Client: The target is DNA polymerase V subunit UmuD from Gallibacterium.

Target sequence: MQLQVDTLQNAEQKYSYLPLPLYDDNPQKEYFNKQSNVHYRMDLNLYCIKKPHETFFLRVMNENLAAWGIDVGDMLIIEKTISVHLGDLVVIEKEQDLQLYEFFAEQNGELVFFSLDSRYPNITVKQLTDLNLQGVVVSTIHRLQKRRAA

Starting minibinder: MKKRLTLDYTEPLDSEKAVQATARDEDGKPFEVFAKERRGKILLFNFSDNRGYVFRTIEKGKNYMVVEYEE

Here is the predicted structure of the unmutated complex.
């Protein structure tokens, strides 16, 4: 017996689990049920991850990231192949470590990346291919309740 | 890096574009930087040492700002 995958489209359209309730001001909520505020449209994976095969997570270990709205222990969602634009946070592999930078400026044909870790210098390059770019941060997850030790 | 800097600039700081500014430390020594404001902080790139620094705003005028280094 051999498992066959006919199309990737079918796998990408399925929820990872049943849709969870979403409450919002959408006028169409009156259409679906008597509780009026419930919409079964929310799947966190579909909301946060557009390209699951090109996405990975990175836990933030750095402190003093308030300028970027990031706290230590936050989880970053990184997309490997998305285009990089001014102001984006990027993950660069350097010295066998994954490091966070902001695409800070483009000046005189050079790209400046601002280190989110003050211990490391900024990076200036002429083109993106000069970097070991791993991806762009597309979302962060900040948990308000702390996870207990398993 | 010195605890406080005065930044002098001709273009307003904003969060999307780094602005060239002249920074002076407490001893009055000038140096050139790029600066950008983000979430109430000042991101400052010092061309001399190729390092980025994060400051908070202490005082803001029309074409200047006094900032204090955050560790």
């Amino acid at each position: 017996m051999q498992l066959q995958v006919d199309t990737l489209q079918n796998a990408e359209q399925k929820y990872s689990y049943l849709p969870l309730p979403l409450y919002d001001d959408n006028p169409q909520k009156e259409y679906f049920n008597k509780q009026s505020n419930v919409h079964y449209r929310m799947d966190l994976n579909l909301y946060c991850i557009k390209k699951p095969h090109e996405t990975f997570f990175l836990r933030v270990m750095n402190e003093n990231l308030a300028a970027w709205g990031i706290d230590v222990g936050d989880m970053l969602i990184i997309e490997k192949t998305i285009s990089v634009h001014l102001g984006d946070l990027v993950v660069i592999e350097k010295e066998q470590d994954l490091q966070l930078y902001e695409f800070f400026a483009e000046q005189n044909g050079e790209l400046v990346f601002f280190s989110l870790d003050s211990r490391y210098p900024n990076i200036t390059v002429k083109q993106l291919t000069d970097l070991n770019l791993q991806g762009v941060v597309v979302s962060t997850i900040h948990r308000l309740q702390k996870r207990r030790a398993a | 890096m010195k605890k406080r800097l005065t930044l002098d600039y001709t273009e307003p700081l904003d969060s999307e574009k780094a602005v060239q500014a002249t920074a002076r430390d407490e001893d009055g020594k000038p140096f050139e930087v790029f600066a950008k404001e983000r979430r109430g902080k000042i991101l400052l790139f010092n061309f001399s040492d190729n390092r980025g620094y994060v400051f908070r705003t202490i005082e803001k005028g029309k074409n200047y700002m006094v900032v204090e280094y955050e560790e």

Consultant: None of these binders has been made or assayed, so every structure and outcome is a computed prediction.

Client: Do the binder mutations R38Q, L44I and R51K do anything to binding?

Consultant: Yes, they are predicted to weaken it greatly, and the design has no reliable placement on the target. In the incumbent, our best design so far, Arg38 lies against the target's Ala67 and Trp68 and forms a salt bridge with its Glu102, which neutral glutamine cannot do. Binder Leu44 only grazes target Phe114, while Arg51 hydrogen-bonds to the target backbone at Ser118 and Arg119. The lost charge is a plausible cause, but it isn't isolated.

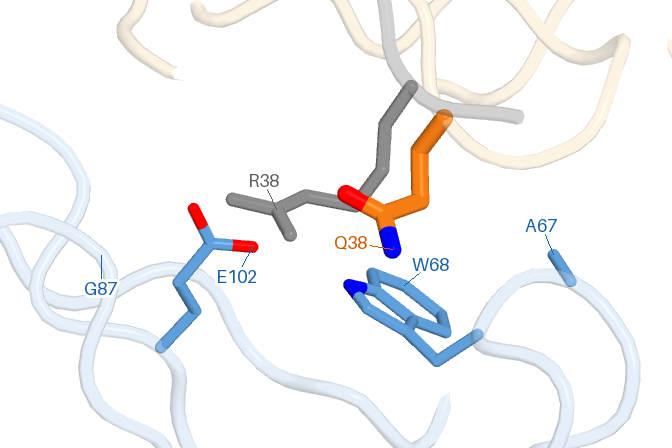
R38Q beside Ala67, Trp68 and Glu102, with the old side chain gray, the new one orange and target residues blue. Each close-up shows one of several predicted models, with close polar atoms joined by dashes; only those that persist from model to model count as bonds in the text.

Client: Is a design with K36E, R39W and F45N worse than the incumbent?

Consultant: Yes, far worse in the prediction, with no dependable pose. Binder Lys36 also pairs with target Glu102, so glutamate there would swap attraction for repulsion. The design also gives up Arg39, which lies along target residues Ala67 to Gly69, and Phe45, which touches the target's Val112 and Asn122.

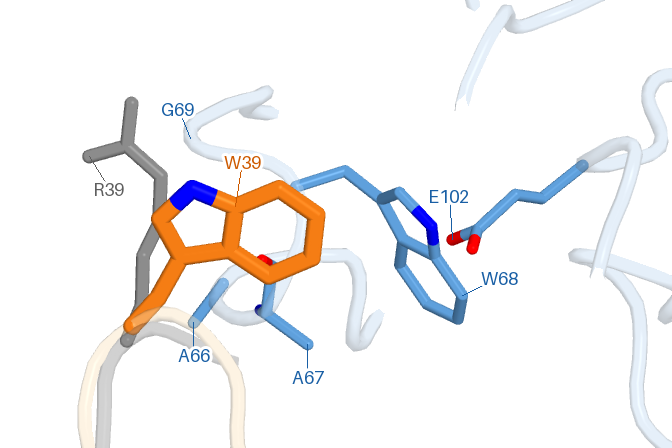
R39W, laid onto the earlier design's pose, near target Ala67, Trp68 and Gly69.

Client: Do F34Y, K36W and R38Q improve binding?

Consultant: No, predicted binding is much worse, and the complex is too uncertain to read. Tyrosine only adds a hydroxyl to binder Phe34, which rests on target Gln107. The other mutations remove both positive partners of target Glu102, which seems the likelier problem.

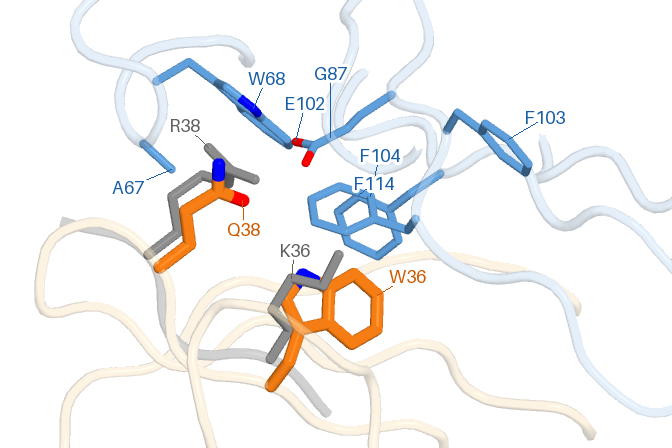
R38Q and K36W near target Trp68, Glu102 and Phe104.

Client: Do L44H and V54T raise, lower or preserve binding?

Consultant: They lower it, as modelled. Binder Val54 sits against the target's Trp68 and Phe114, whereas threonine only brushes Phe114. His44 makes glancing contacts, and neighboring Leu43 loses target Phe104. Threonine is shaped like valine but carries a hydroxyl, so added polarity may suit this aromatic patch poorly.

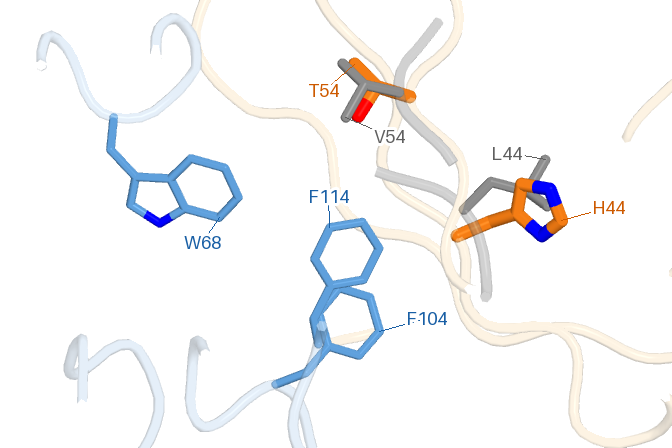
V54T and L44H with target Trp68, Phe104 and Phe114.

Client: Gain, loss or no change from R39I, R51L and E71M?

Consultant: A predicted loss. Ile39 keeps the target's Ala67 and Trp68 but no longer reaches Gly69. Leu51 lacks arginine's hydrogen bonds, and Met71 loses a faint contact with target Asn64. Binder Phe34 picks up target Ala105, but Arg38 slips off Ala67 and Val54 off Trp68, suggesting a looser hold on that helix.

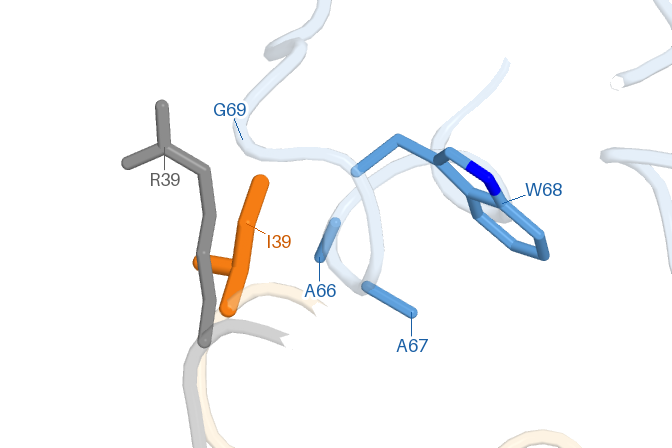
R39I against target Ala67, Trp68 and Gly69.

Client: Do K36Q, F45V and R51M reduce affinity?

Consultant: Yes, the computed affinity falls. Gln36 still touches target Phe104 but loses lysine's hydrogen bond to that residue's backbone and the salt bridge to Glu102. Val45 shifts to the target's Phe104 and Phe114, and Met51 rests on its Tyr120 and Pro121 without hydrogen bonding. Despite new contacts elsewhere, binder Leu43 and Val54 both leave target Trp68.

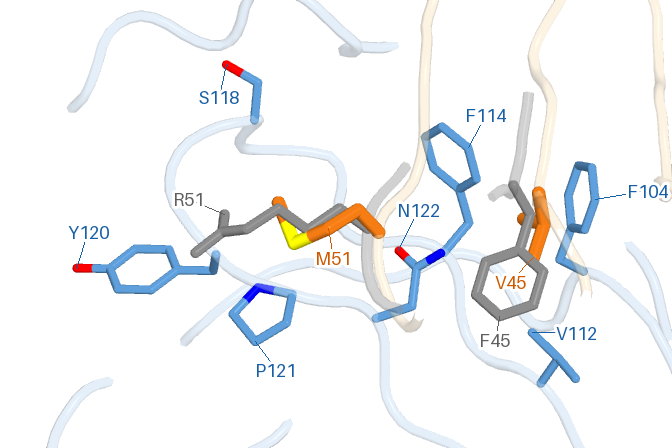
R51M and F45V with target Phe104, Phe114, Tyr120 and Pro121.

Client: Do K36A and L43I have any effect on binding?

Consultant: Yes, they weaken predicted binding severely, leaving no trustworthy pose. Alanine cannot pair with target Glu102. Binder Leu43 nestles among the target's Trp68, Phe104 and Phe114, and isoleucine, which branches closer to the backbone, may fit there less well. Either could be responsible.

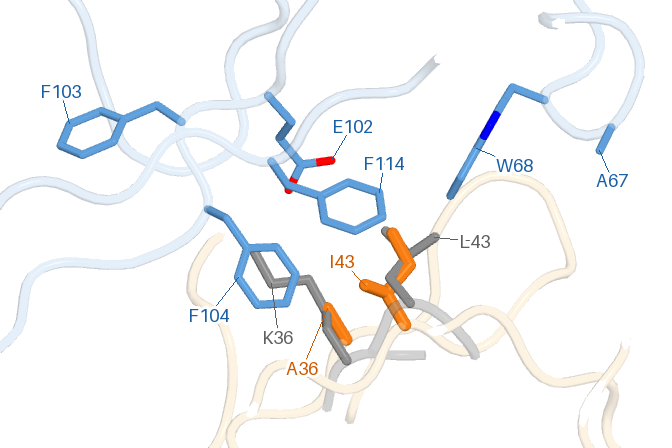
L43I and K36A among target Trp68, Glu102, Phe104 and Phe114.

Client: Does a design with A18R and F45I bind worse than the incumbent?

Consultant: Yes, it is expected to be far worse, and its position is uncertain. Binder Ala18 lies against target Phe104, where a long, charged arginine may not fit. Isoleucine also replaces the flat ring that meets the target's Val112 and Asn122, so the blame can't be divided.

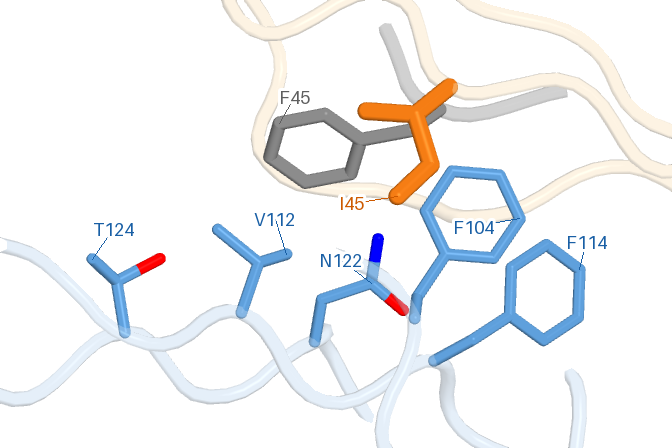
F45I near target Phe104, Val112, Phe114 and Asn122.

Client: Do R51K and E71Q improve binding?

Consultant: No, they are roughly neutral in the prediction, so the incumbent stays. Lys51 loses arginine's hydrogen bonds and its contact with target Pro121, and just skims Asn122. Gln71 settles more closely against target Asn64. Either Arg51's contacts are worth less than they appear, or the two mutations offset each other.

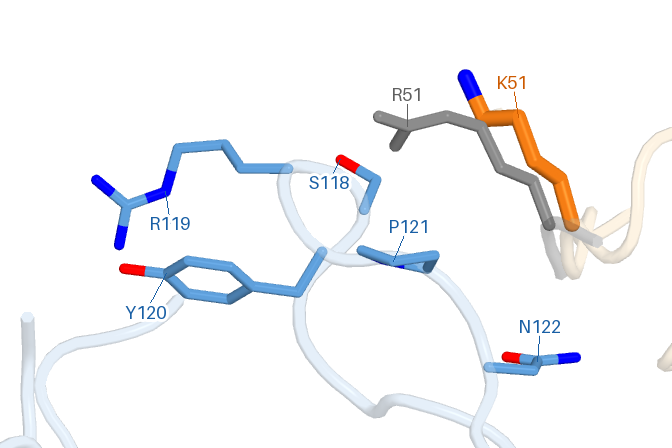
R51K beside the target loop from Ser118 to Asn122.

Client: Would E16R, K36L and R38I raise, lower or preserve binding?

Consultant: They lower predicted binding sharply, and no clear pose emerges. Binder Glu16 has no stable target contact to lose. Leucine and isoleucine offer hydrocarbon surface but no partner for target Glu102, and a new arginine at 16 apparently doesn't compensate.

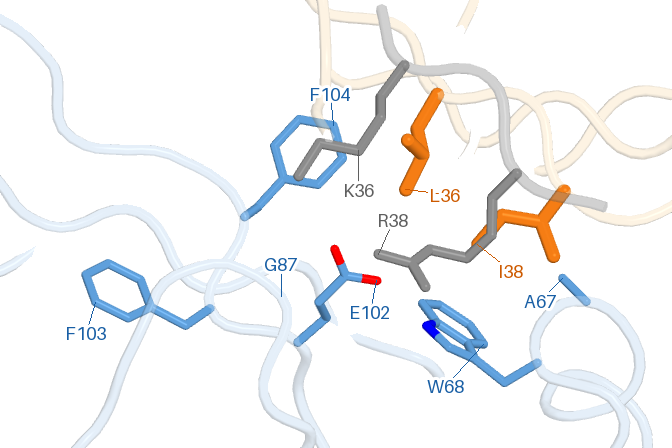
R38I and K36L near target Trp68, Glu102 and Phe104.

Client: Gain, loss or no change with R38K, R39H and L44F?

Consultant: A large predicted loss, without a credible pose. Lysine keeps the charge at binder position 38, so arginine's reach and broad, flat tip may matter too. But histidine also shortens the side chain along target Ala67 to Gly69, and phenylalanine adds bulk at 44, so that remains a guess.

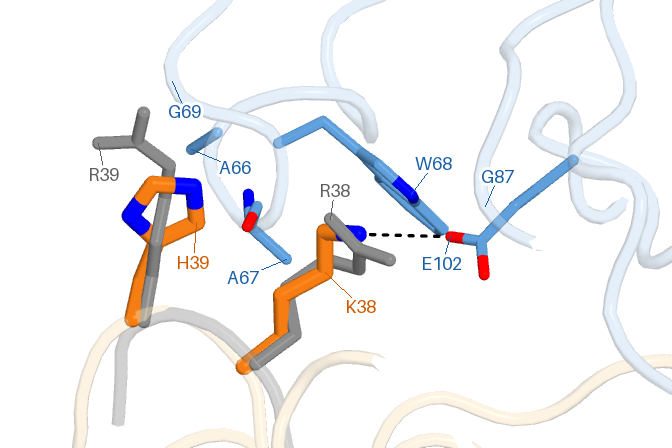
R38K and R39H near target Ala67, Trp68, Gly69 and Glu102.

Client: Do K36N, R39Y and N50F reduce affinity?

Consultant: Yes, the modelled affinity drops steeply, and the binder's placement is unresolved. Asparagine removes a charge facing target Glu102, and tyrosine puts a rigid ring in place of flexible Arg39. Binder Asn50 hydrogen-bonds to target Asn122 through both backbone and side chain, and phenylalanine could keep only the backbone bond.

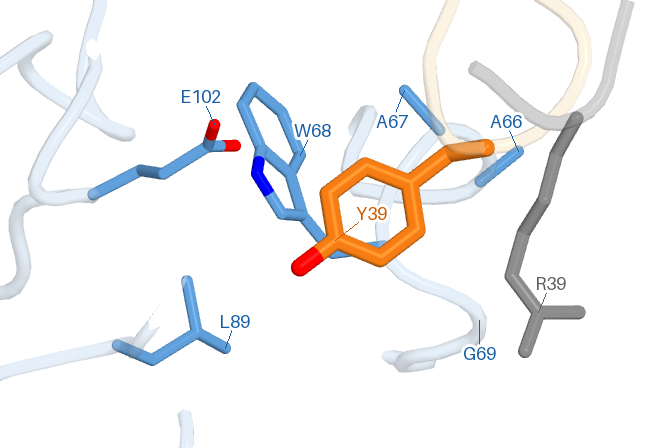
R39Y, laid onto the earlier design's pose, near target Ala67, Trp68 and Gly69.

Client: Do F34Y, R39Q and R51K change binding at all?

Consultant: Yes, they are predicted to weaken it, though the pose is too doubtful to show new contacts. R51K appears earlier in a neutral design, so suspicion leans toward the hydroxyl added near target Gln107 or the loss of binder Arg39 beside the target's Ala67 and Trp68.

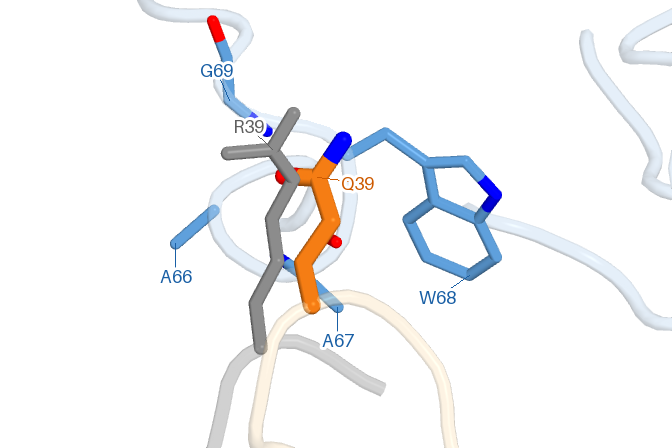
R39Q near target Ala67, Trp68 and Gly69.

Client: Is the design with R38A, L43I and E71Q worse than the incumbent?

Consultant: Yes, far worse as computed, with no settled pose. Alanine removes Arg38's salt bridge and most of the side chain lying against target Trp68, while isoleucine reshapes another contact with that same ring. E71Q, also part of the neutral design, is a less likely cause.

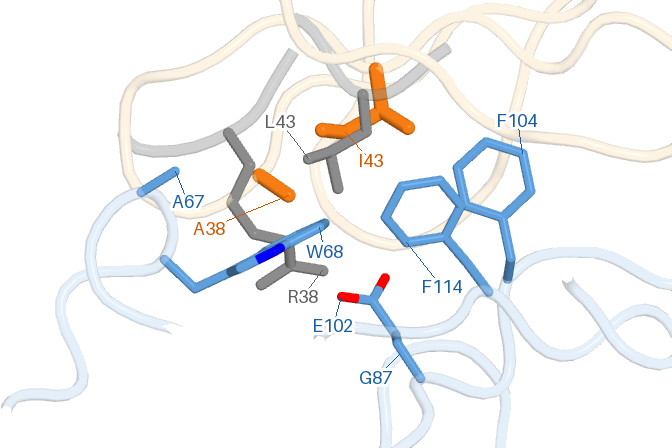
L43I and R38A with target Trp68, Glu102, Phe104 and Phe114.

Client: Do R38W and G52S improve binding?

Consultant: No, they make predicted binding much worse, and no pose can be trusted. Tryptophan is bulky and cannot form a salt bridge with target Glu102. Serine adds a small side chain where binder Gly52 scarcely meets the target's Phe114 and Asn122. Every design so far that replaces Arg38 fares badly, which points toward R38W.

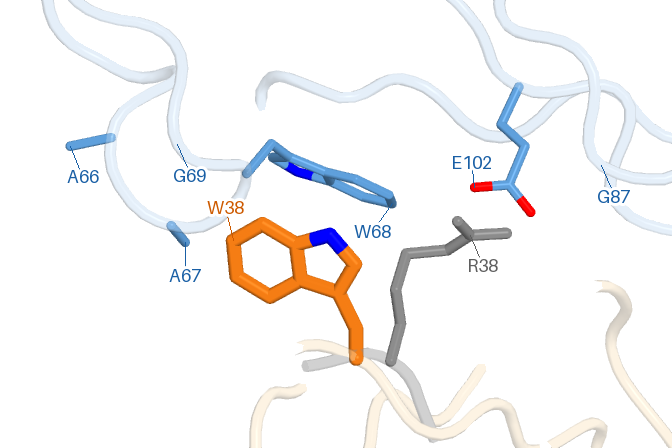
R38W near target Ala67, Trp68 and Glu102.

Client: Do F45A, N46D and G52S raise, lower or preserve binding?

Consultant: They raise it in the prediction, and this design becomes the incumbent. Ser52 lies against the target's Phe114 and Ser115 and hydrogen-bonds to the Ser115 backbone. Ala45 trades target Val112 and Asn122 for Phe104 and Phe114. Asp46, like the asparagine before it, makes no lasting contact.

Elsewhere, binder Ala18 gains a backbone-to-backbone hydrogen bond with target Phe104, Lys17 meets Leu86, and Gln20 bonds to Gln107. Binder Lys36 loses its backbone bond to Phe104, and Val54 loosens from Trp68. Removing the large ring may let the binder reseat, though no mutation can be credited alone.

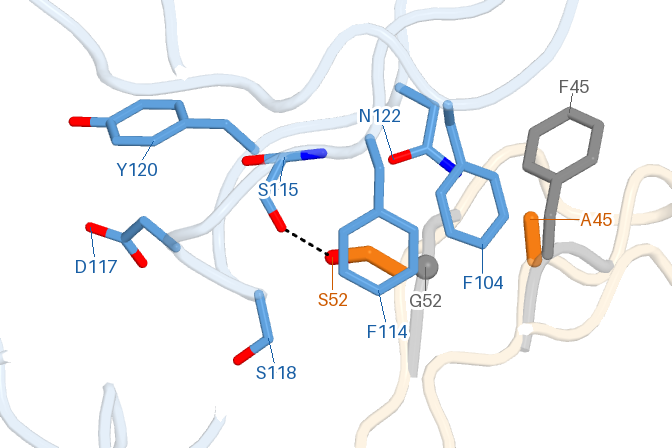
F45A and G52S with target Phe104, Phe114, Ser115 and Asn122.

Client: Gain, loss or no change from A45N and R51K on the new incumbent?

Consultant: A predicted loss. Asn45 gains a hydrogen bond to target Asn122 but gives up Phe114. Lys51 keeps its backbone bond to Asn122 while losing the target's Arg119 and Pro121, and binder Arg38 loses a bond to the Gly87 backbone. Since R51K seems tolerable earlier, a larger, polar residue at 45 may be the main cost.

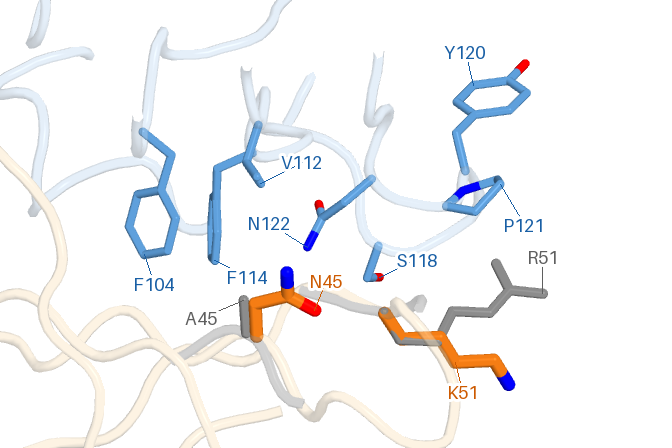
A45N and R51K with target Phe104, Phe114, Pro121 and Asn122.

Client: Do L44Q, S52D and E71P reduce affinity?

Consultant: Yes, expected affinity falls a long way, with no reliable pose. Aspartate brings a charge against target Phe114 and cannot donate a hydrogen bond as serine's hydroxyl can. Binder Leu44 and Glu71 touch the target only lightly, although glutamine or proline might disturb the binder's own structure.

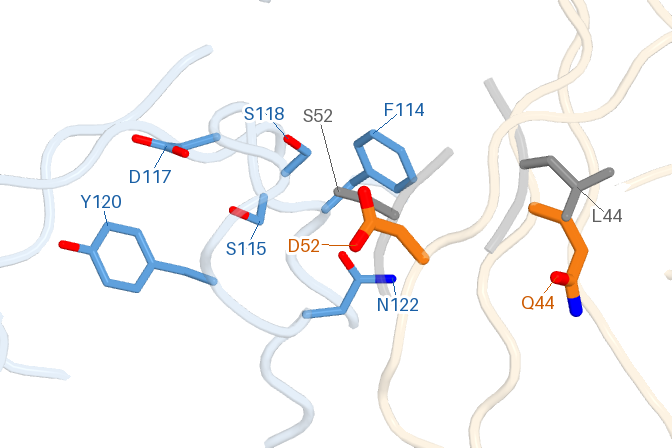
S52D and L44Q near target Phe114, Ser115 and Asp117.

Client: Do F34L and V54I do anything to binding?

Consultant: Yes, they are predicted to strengthen it, and both are kept. Leu34 retains target Phe104 and exchanges Gln107 for Ala105 and Val112, more natural partners for a hydrocarbon side chain. Ile54, one carbon larger than valine, turns a faint touch on target Trp68 into a firm contact. Both plausibly improve the hydrophobic fit, but their shares are unknown.

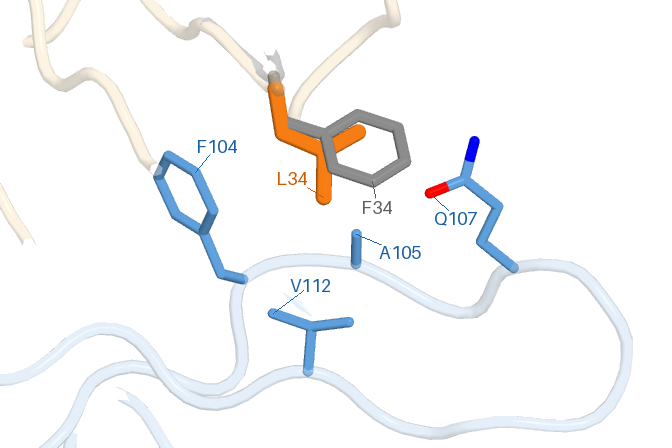
F34L with target Phe104, Ala105, Gln107 and Val112.

Client: Which design is best overall?

Consultant: This last one, carrying F34L, F45A, N46D, G52S and V54I. It is predicted to bind far better than the start, with a confidently modelled interface.

Final sequence: MKKRLTLDYTEPLDSEKAVQATARDEDGKPFEVLAKERRGKILLADFSDNRSYIFRTIEKGKNYMVVEYEE

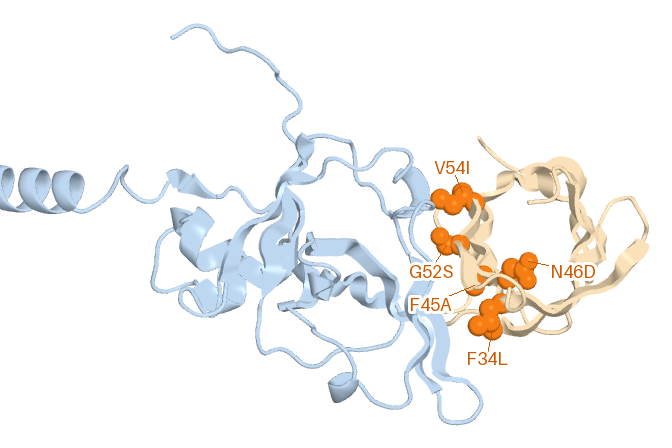
The whole final complex, with the target pale blue, the binder pale orange and side chains that differ from the start as orange spheres.

Client: What does this target want from a binder?

Consultant: The predictions favor close hydrophobic cover of the target's Trp68, Phe104 and Phe114, with positive charge beside its Glu102. On the binder, that means leucine at 34 and 43, isoleucine at 54, small alanines at 18 and 45, and Lys36 and Arg38 for the salt bridges. Arg39 follows the target from Ala66 to Gly69, while Asn50 and Ser52 supply hydrogen bonds to its backbone at Asn122 and Ser115. Arg51 appears more negotiable.

The predictions disfavor every design that replaces Lys36, Arg38, Arg39 or Leu43, along with those placing polar residues at 45 or 54, arginine at 18 or aspartate at 52. Because the mutations always come in groups, these preferences are inferences. They point to keeping the charge pairs intact and fitting modest side chains closely around the target's aromatic rings.